Substitutions in an antibody Fv against TusA

The target is the bacterial sulfurtransferase TusA: MADQTLDTKGMNCPLPILKAKKALRSVPTGGTLEVLATDPGAVKDFAAFCRQTGNELLESNEHGGVYSFLIKHTA

The starting Fv, numbered sequentially along each chain, is: VH: QVQLVQSGAEVKKPGSSVKVSCKASGGSSIYAVISWVRQAPGQGLEYLGWISFLSGYAKYNEKFKGRVTITADKSTSTAYMELSSLRSEDTAVYYCARSVATEDDDDLYGYYWGQGTMVTVSS VL: DVVMTQSPLSLPVTLGQPASISCRSSQSLVDQDGDSLLYWFQQRPGQSPRRLIYKASNRDSGVPDRFSGSGSGTDFTLKISRVEAEDVGVYYCMQGLKFPFTFGQGTKLEIK

Folding the sequences together gives this model.
């Protein structure tokens, strides 16, 4: 169970990324953030976000048109 | 200050392609989105698409279905818009626009604008 | 696509008098955070558009306080409390909720 869940379903790229960046500020180091999105661009965005920021992308799944990302706050 | 500088005006024949560049200077953010908007002479504004510098993901207005390609080069802070199979109705000024993209300011659309690039399509 | 409808399309105003521009969307522009993703732009003659207002009511840096935005959901208003000569131009609303983002037709503000 993630420490925080952020629902960005219906939002356009890159809004999910910006909201996730903001949400991570309230997730403690070592904690996790789950992000839900429906924009297919989120897959590339969150992979790039985690690479660029040093946060760890633990999971990246798609189910029924909903993408879910599990991010560990490591930076 | 962020400044967006676009490539110069172009005169094109129908059926050809045009590629307009938009270089951002004076401050970059990997979270920036570059939008492309056009304005035909005496007409309003029409949204073409955008690109994320972070991932290179681009999204296009379906009206232009397969004719528009938007790309970006992070190393030069430059975005490109290419419109193919040009028609006379594509005659317009093409603008790029960049958001202020920080975690504290999540407003994404149209804060900094380029000077515009006139593209004229005529035989 | 979300249809954005501006009124009036032509707005002659006497210097120093107030001006008001209406913008209506064909559907709600409220996002999951409760923000209305509605934007106002000014285009002076021969210039690029300039953003004035973001998220319905927030003035951009450097925009004079005589400009104000209001409204939420589907009905929005841009007001100029006292029109100055430099305010001549075309004003556009734009929605940023549903792609493709769409603009109103524009309101041409002129000094009469």
């Amino acid at each position: 169970m993630a420490d925080q869940t952020l629902d960005t379903k219906g939002m356009n790229c890159p809004l999910p990324i910006l909201k996730a960046k903001k949400a991570l500020r309230s997730v403690p180091t070592g904690g996790t953030l789950e992000v839900l999105a429906t924009d297919p661009g989120a897959v590339k965005d969150f992979a790039a976000f985690c690479r660029q920021t040093g946060n760890e992308l633990l999971e990246s799944n798609e189910h029924g048109g909903v993408y879910s990302f599990l991010i560990k706050h490591t930076a | 200050q962020v400044q967006l500088v676009q490539s110069g005006a172009e005169v094109k024949k129908p059926g050809s392609s045009v590629k307009v560049s938009c270089k951002a200077s004076g401050g970059s953010s990997i979270y920036a989105v570059i939008s492309w908007v056009r304005q035909a002479p005496g007409q309003g504004l029409e949204y073409l698409g955008w690109i994320s510098f972070l991932s290179g993901y681009a999204k296009y207005n379906e009206k232009f279905k397969g004719r528009v390609t938007i790309t970006a080069d992070k190393s030069t802070s430059t975005a490109y818009m290419e419109l193919s199979s040009l028609r006379s109705e594509d005659t317009a000024v093409y603008y790029c626009a960049r958001s202020v993209a920080t975690e504290d300011d999540d407003d994404l659309y149209g804060y900094y604008w380029g000077q515009g690039t006139m593209v004229t399509v005529s035989s | 696509d979300v249809v954005m409808t501006q009124s009036p399309l032509s707005l002659p105003v006497t210097l120093g008098q107030p001006a008001s521009i209406s913008c209506r969307s064909s559907q709600s522009l409220v996002d999951q955070d409760g923000d209305s993703l509605l934007y106002w732009f000014q285009q002076r003659p021969g210039q690029s558009p300039r953003r004035l207002i973001y998220k319905a009511s927030n003035r951009d840096s450097g925009v004079p306080d005589r400009f104000s935005g209001s409204g939420s959901g589907t009905d929005f208003t841009l007001k100029i409390s006292r029109v100055e000569a430099e305010d001549v131009g075309v004003y556009y609303c734009m929605q940023g909720l549903k792609f493709p983002f769409t603009f109103g037709q524009g309101t041409k503000l002129e000094i009469k």

All structures and binding effects described here are computed predictions, and none has been measured.

1. Aspartate in place of heavy Glu103, in CDR-H3, leaves predicted affinity about the same. The glutamate lies against the target's helical Lys21 and Arg25 and forms salt bridges with both. Aspartate, a methylene shorter, gives up the packing on Lys21 but keeps the bridges, which suggests that the extra reach matters little while the charge is there. The starting design remains the incumbent.

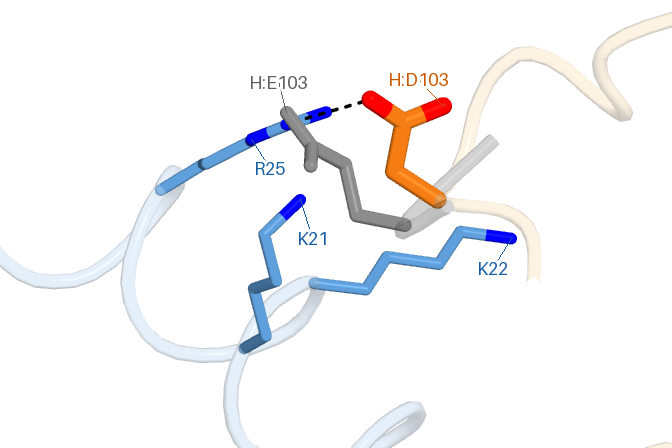
Aspartate in place of heavy Glu103 near target Lys21, Lys22 and Arg25, with the old side chain gray, the new one orange and the target's residues blue. In every panel, a dashed line is a polar contact in that particular model; a bond that most other predictions lack is treated as absent in the text.

2. With threonine in place of heavy Ser55, in CDR-H2, the modelled interaction gets much weaker. The serine sits against target Lys44 and Asp45 and hydrogen-bonds to the latter. Threonine also has a hydroxyl, so its added methyl group may be the difficulty, but the variant cannot be placed reliably on TusA and offers no contacts to check that against. Serine stays.

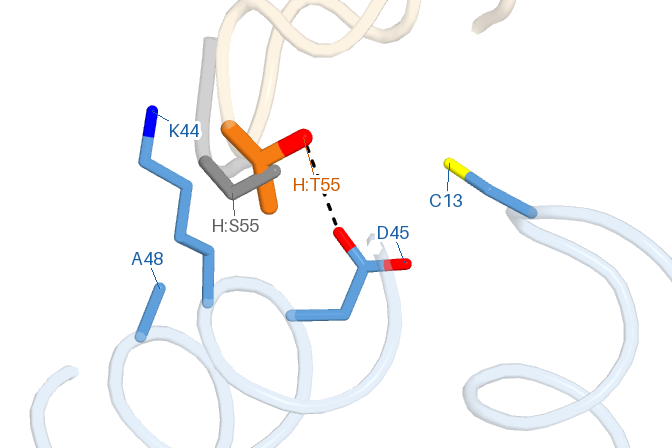
Threonine in place of heavy Ser55, with target Cys13, Lys44, Asp45 and Ala48.

3. Glutamine in place of heavy Leu54, in CDR-H2, decreases predicted affinity. Leucine covers a hydrophobic patch formed by Ile17, Ala48 and Phe49 on the target's helices, whereas glutamine rests against target Gln52. Elsewhere, the salt bridge from heavy Glu103 to target Arg25 goes, as do light-chain hydrogen bonds to target Lys9 and Asn12, although light Asp31 and Phe99 pick up target Lys19 and Asn12, respectively. A polar amide probably suits the patch poorly, and leucine is retained.

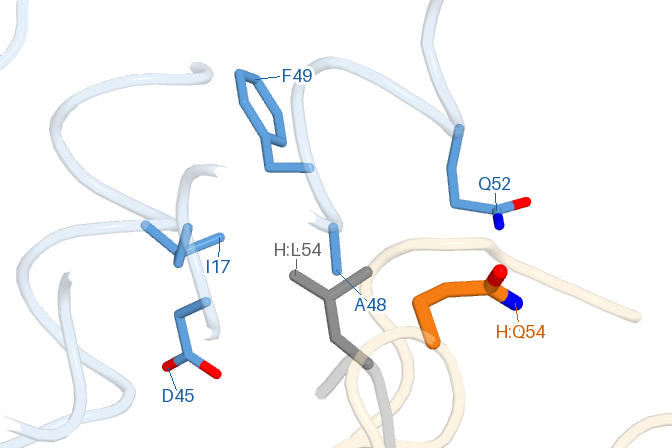
Glutamine in place of heavy Leu54, with target Ile17, Ala48, Phe49 and Gln52.

4. This round puts lysine in place of heavy Ser52, also in CDR-H2, and predicted affinity decreases sharply. The serine only grazes target Cys13 and Asp45. A lysine might in principle pair with that aspartate, but no dependable model of the complex emerges. One plausible reading is that the site lacks room for a long, charged side chain. The substitution is dropped.

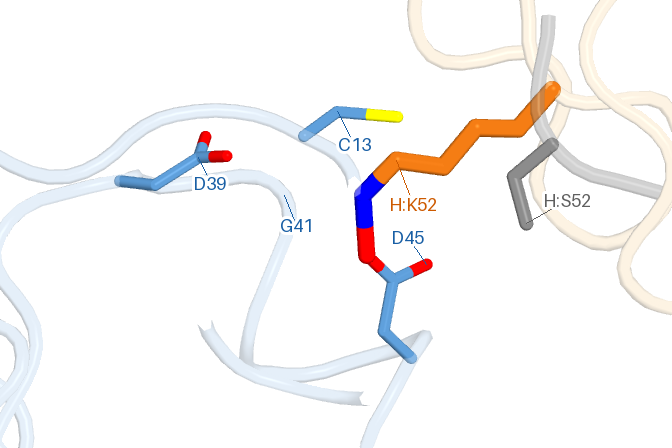
Lysine in place of heavy Ser52, with target Cys13, Asp39, Gly41 and Asp45.

5. Phenylalanine in place of heavy Tyr109, in CDR-H3, makes no appreciable difference to the modelled interaction. The tyrosine brushes the target's loop residues Asn12 and Cys13, while phenylalanine, lacking the hydroxyl, makes no consistent contact. Light Gln32 also loses its hydrogen bond to the backbone of target Lys9. Neither feature seems to contribute much in this design, and the incumbent stands.

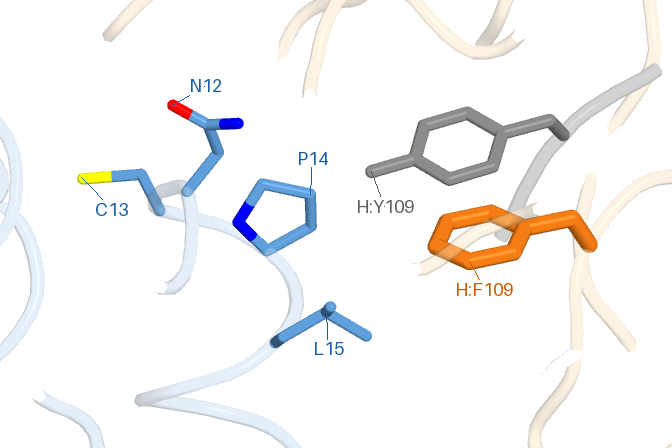
Phenylalanine in place of heavy Tyr109, with target Asn12, Cys13, Pro14 and Leu15.

6. With leucine in place of heavy Asp106, in CDR-H3, predicted affinity holds about level. Aspartate forms a salt bridge with target Lys19, and leucine instead packs against that lysine and the neighbouring Leu18. Lysine offers a hydrocarbon stem as well as a charged tip, so the new nonpolar contact may roughly repay the lost ion pair. The incumbent keeps its aspartate.

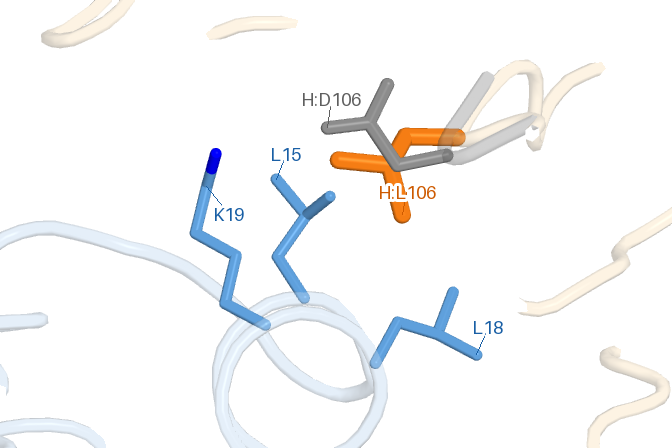
Leucine in place of heavy Asp106, with target Leu15, Leu18 and Lys19.

7. Arginine in place of light Lys98, in CDR-L3, leaves the modelled interaction about as strong as before. Lysine just reaches target Asn12, whereas arginine hydrogen-bonds to the backbone of target Gly10. Light Gln32 shifts its hydrogen bond from the backbone of target Lys9 to that of Asp7, light Asp31 pairs with target Lys19, and the backbone of heavy Thr102 bonds to target Lys21. Meanwhile, light Leu97 loses its backbone bond to target Asn12. Polar contacts have to displace water, which may be why this reshuffling yields so little. It is not carried forward.

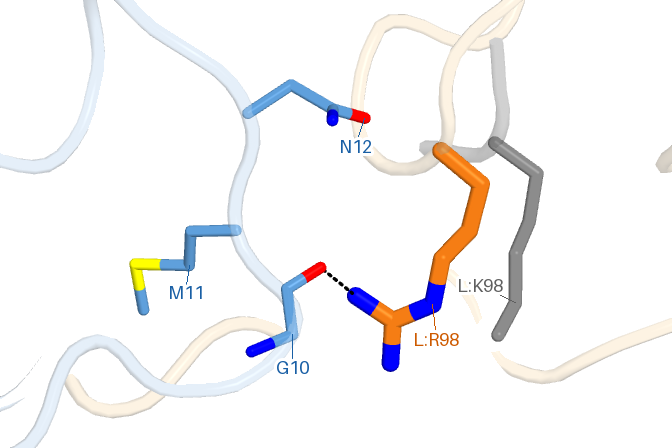
Arginine in place of light Lys98, with target Gly10, Met11 and Asn12.

8. Next comes alanine in place of heavy Tyr109, and predicted affinity is essentially unchanged. The faint contact with target Asn12 and Cys13 disappears with the ring, while heavy Tyr57 gains a hydrogen bond to target Asp39. Taken with the phenylalanine result, this suggests that neither hydroxyl nor ring is essential in the current design. Tyrosine nevertheless remains.

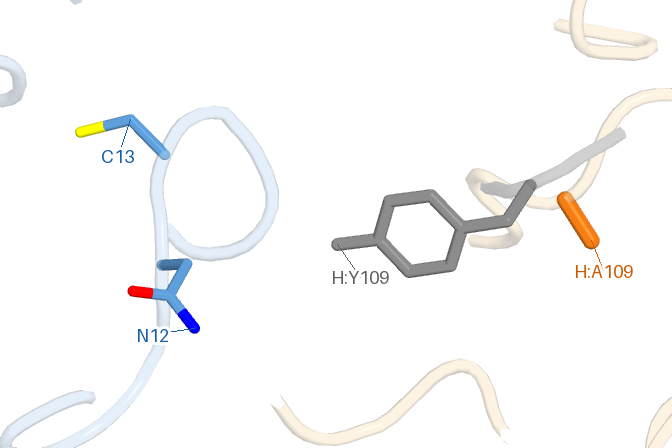
Alanine in place of heavy Tyr109, with target Asn12 and Cys13.

9. With threonine in place of heavy Ile30, in CDR-H1, the modelled interaction gets stronger. Isoleucine packs against target Gln52, which the smaller threonine only skims. Heavy Tyr57 gains packing on target Lys44, and heavy Lys59 loses its hydrogen bond to target Asn12. A polar side chain may be more comfortable beside the glutamine, but the contacts do not clearly explain the gain. This variant becomes the incumbent.

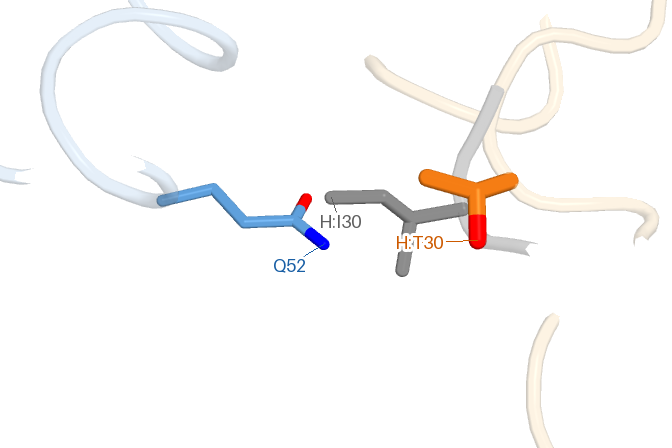
Threonine in place of heavy Ile30, with target Gln52.

10. Threonine in place of heavy Ser55, now in the design carrying heavy Thr30, greatly decreases predicted affinity. This time the contacts can be read, and threonine preserves both the packing on target Lys44 and Asp45 and the hydrogen bond to Asp45. The losses fall on its neighbours: heavy Ser52 loses the hydrogen bond it makes to target Asp45 in the incumbent, and heavy Tyr57 comes away from target Pro40 and Lys44. The branched side chain probably disturbs how CDR-H2 seats, which would also fit round 2. Serine is kept.

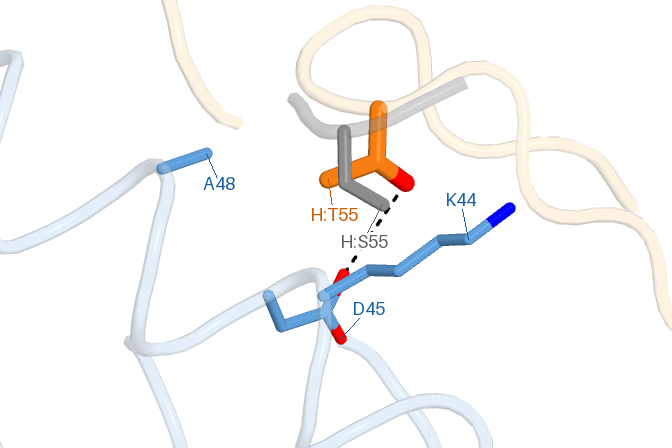
Threonine in place of heavy Ser55, with target Lys44, Asp45 and Ala48.

11. This round combines glutamine in place of heavy Tyr31, tyrosine in place of heavy Glu103 and phenylalanine in place of light Gln32. The modelled interaction gets far weaker. In the incumbent, heavy Tyr31 reaches from CDR-H1 to the target's helical surface around Ile17 and Phe49, heavy Glu103 pairs with target Arg25, and light Gln32 in CDR-L1 leans on target Lys9. The variant has no trustworthy bound arrangement. Losing aromatic packing and a salt bridge together could account for that, but no single substitution can be blamed, and all are discarded.

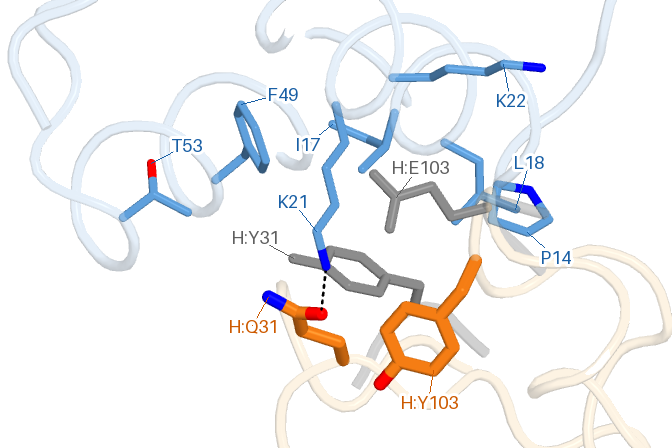
Glutamine in place of heavy Tyr31 and tyrosine in place of heavy Glu103, with target residues including Ile17, Leu18, Lys21 and Phe49.

12. Serine in place of light Gly96, in CDR-L3, has little effect on predicted affinity. Both residues hydrogen-bond to target Asn12 through their backbone. That bond needs no side chain, and the small added one appears to be tolerated without contributing. The incumbent is unchanged.

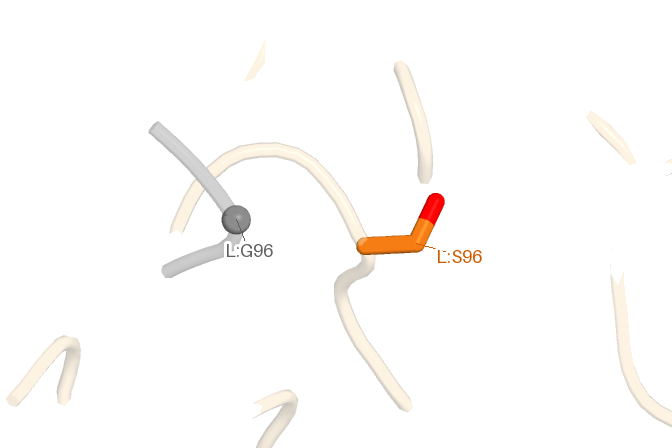
Serine in place of light Gly96, with no target residue near enough to be drawn.

13. The light chain takes isoleucine in place of Gln32, lysine in place of Leu97 and histidine in place of Lys98, and predicted affinity increases. In CDR-L1, isoleucine rests on the target's strand residue Asp7, whereas glutamine lay against target Lys9. In CDR-L3, Lys97 makes a backbone hydrogen bond to target Asn12 that the incumbent's leucine lacks, while neither residue at light position 98 holds a lasting contact. Heavy Thr30 also settles against target Gln52. The loops may simply sit better, though the credit cannot be divided among the substitutions. All three pass into the new incumbent.

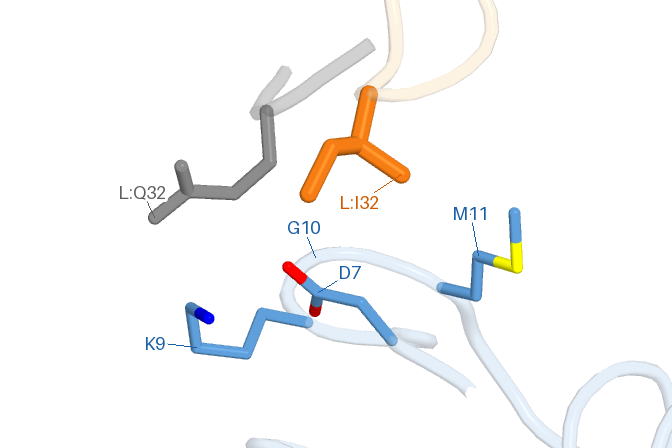
Isoleucine in place of light Gln32, with target Asp7, Lys9, Gly10 and Met11.

14. With phenylalanine in place of heavy Tyr57, in CDR-H2, the modelled interaction stays much the same. Either ring lies over Pro40 and Gly41 in a target loop. Phenylalanine also reaches target Lys44, while heavy Thr30 loses its packing on target Gln52. The ring seems to provide the contact here with little help from the hydroxyl. The incumbent retains tyrosine.

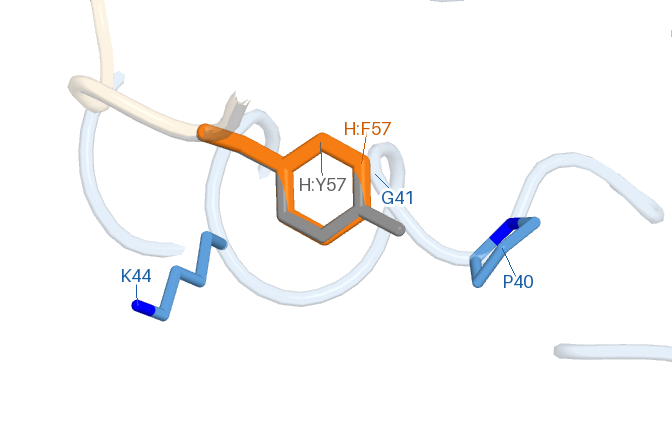
Phenylalanine in place of heavy Tyr57, with target Pro40, Gly41 and Lys44.

15. Serine in place of heavy Asp107, in CDR-H3, increases predicted affinity by a large margin. Neither residue touches TusA consistently, and the new contact is between heavy Tyr109 and target Pro14. Asp107 ends a run of acidic residues, so removing its charge may ease repulsion within the loop and let it settle against the target. That is an inference, since the contacts alone hardly explain so large an effect. The substitution is kept.

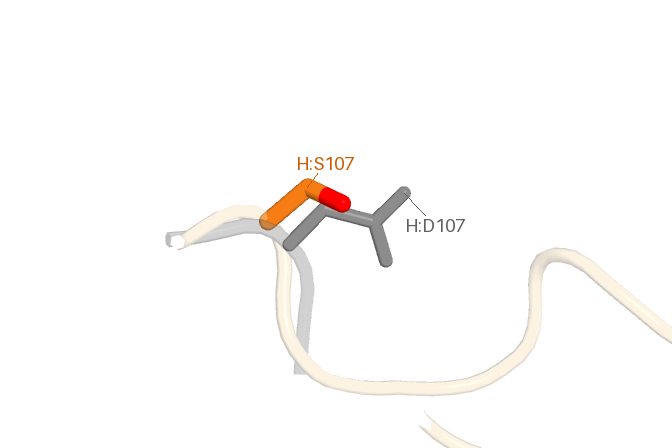
Serine in place of heavy Asp107, with no target residue close enough to appear.

The best design overall carries heavy Thr30 and Ser107 with light Ile32, Lys97 and His98. Its interface is modelled with confidence, and its predicted affinity is far higher than that of the starting Fv.

Its sequence is: VH: QVQLVQSGAEVKKPGSSVKVSCKASGGSSTYAVISWVRQAPGQGLEYLGWISFLSGYAKYNEKFKGRVTITADKSTSTAYMELSSLRSEDTAVYYCARSVATEDDDSLYGYYWGQGTMVTVSS VL: DVVMTQSPLSLPVTLGQPASISCRSSQSLVDIDGDSLLYWFQQRPGQSPRRLIYKASNRDSGVPDRFSGSGSGTDFTLKISRVEAEDVGVYYCMQGKHFPFTFGQGTKLEIK

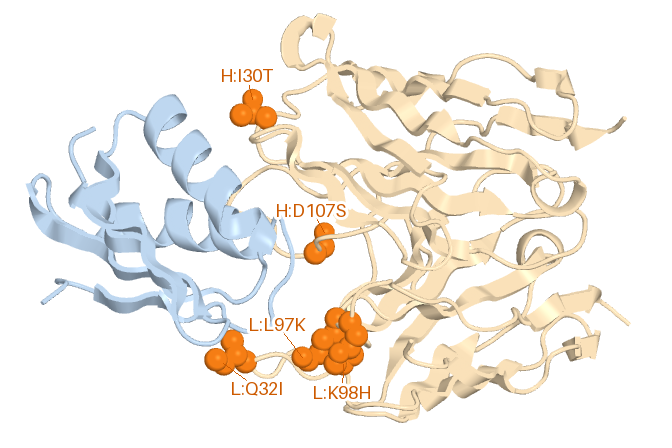
The whole final complex, with TusA pale blue, the Fv pale orange and the side chains that differ from the start as orange spheres.

Against TusA, the predictions favor hydrophobic cover for the helical patch around target Ile17, Ala48 and Phe49, supplied by heavy Leu54 and Tyr31. Beside it they favor small hydroxyl-bearing residues, heavy Ser52 and Ser55, hydrogen-bonded to target Asp45. At heavy 57, either tyrosine or phenylalanine serves over target Gly41. CDR-H2 is where single substitutions cost the most predicted affinity, so the things to avoid are a polar amide at heavy 54, a long cation at 52 and even a small branch at 55.

The target's basic residues are met by acids, with heavy Glu103 pairing with Lys21 and Arg25, heavy Asp104 with Arg25 and light Asp33 with Lys19. The models allow latitude here, accepting aspartate at heavy 103 and leucine at heavy 106. At heavy 107, where the acid has no target partner, they strongly prefer serine.

The target loop from Asn12 to Pro14 is held by heavy Val33, Trp50, Ser99 and Tyr109, light Phe101 and the backbone of light Lys97, although the tyrosine was dispensable before it packed against that proline. Around this core, the predictions favor threonine over isoleucine at heavy 30, and light Ile32, Lys97 and His98 as a set. On the whole they reward preserving the close fit of CDR-H2 while adjusting positions that touch the target lightly or not at all.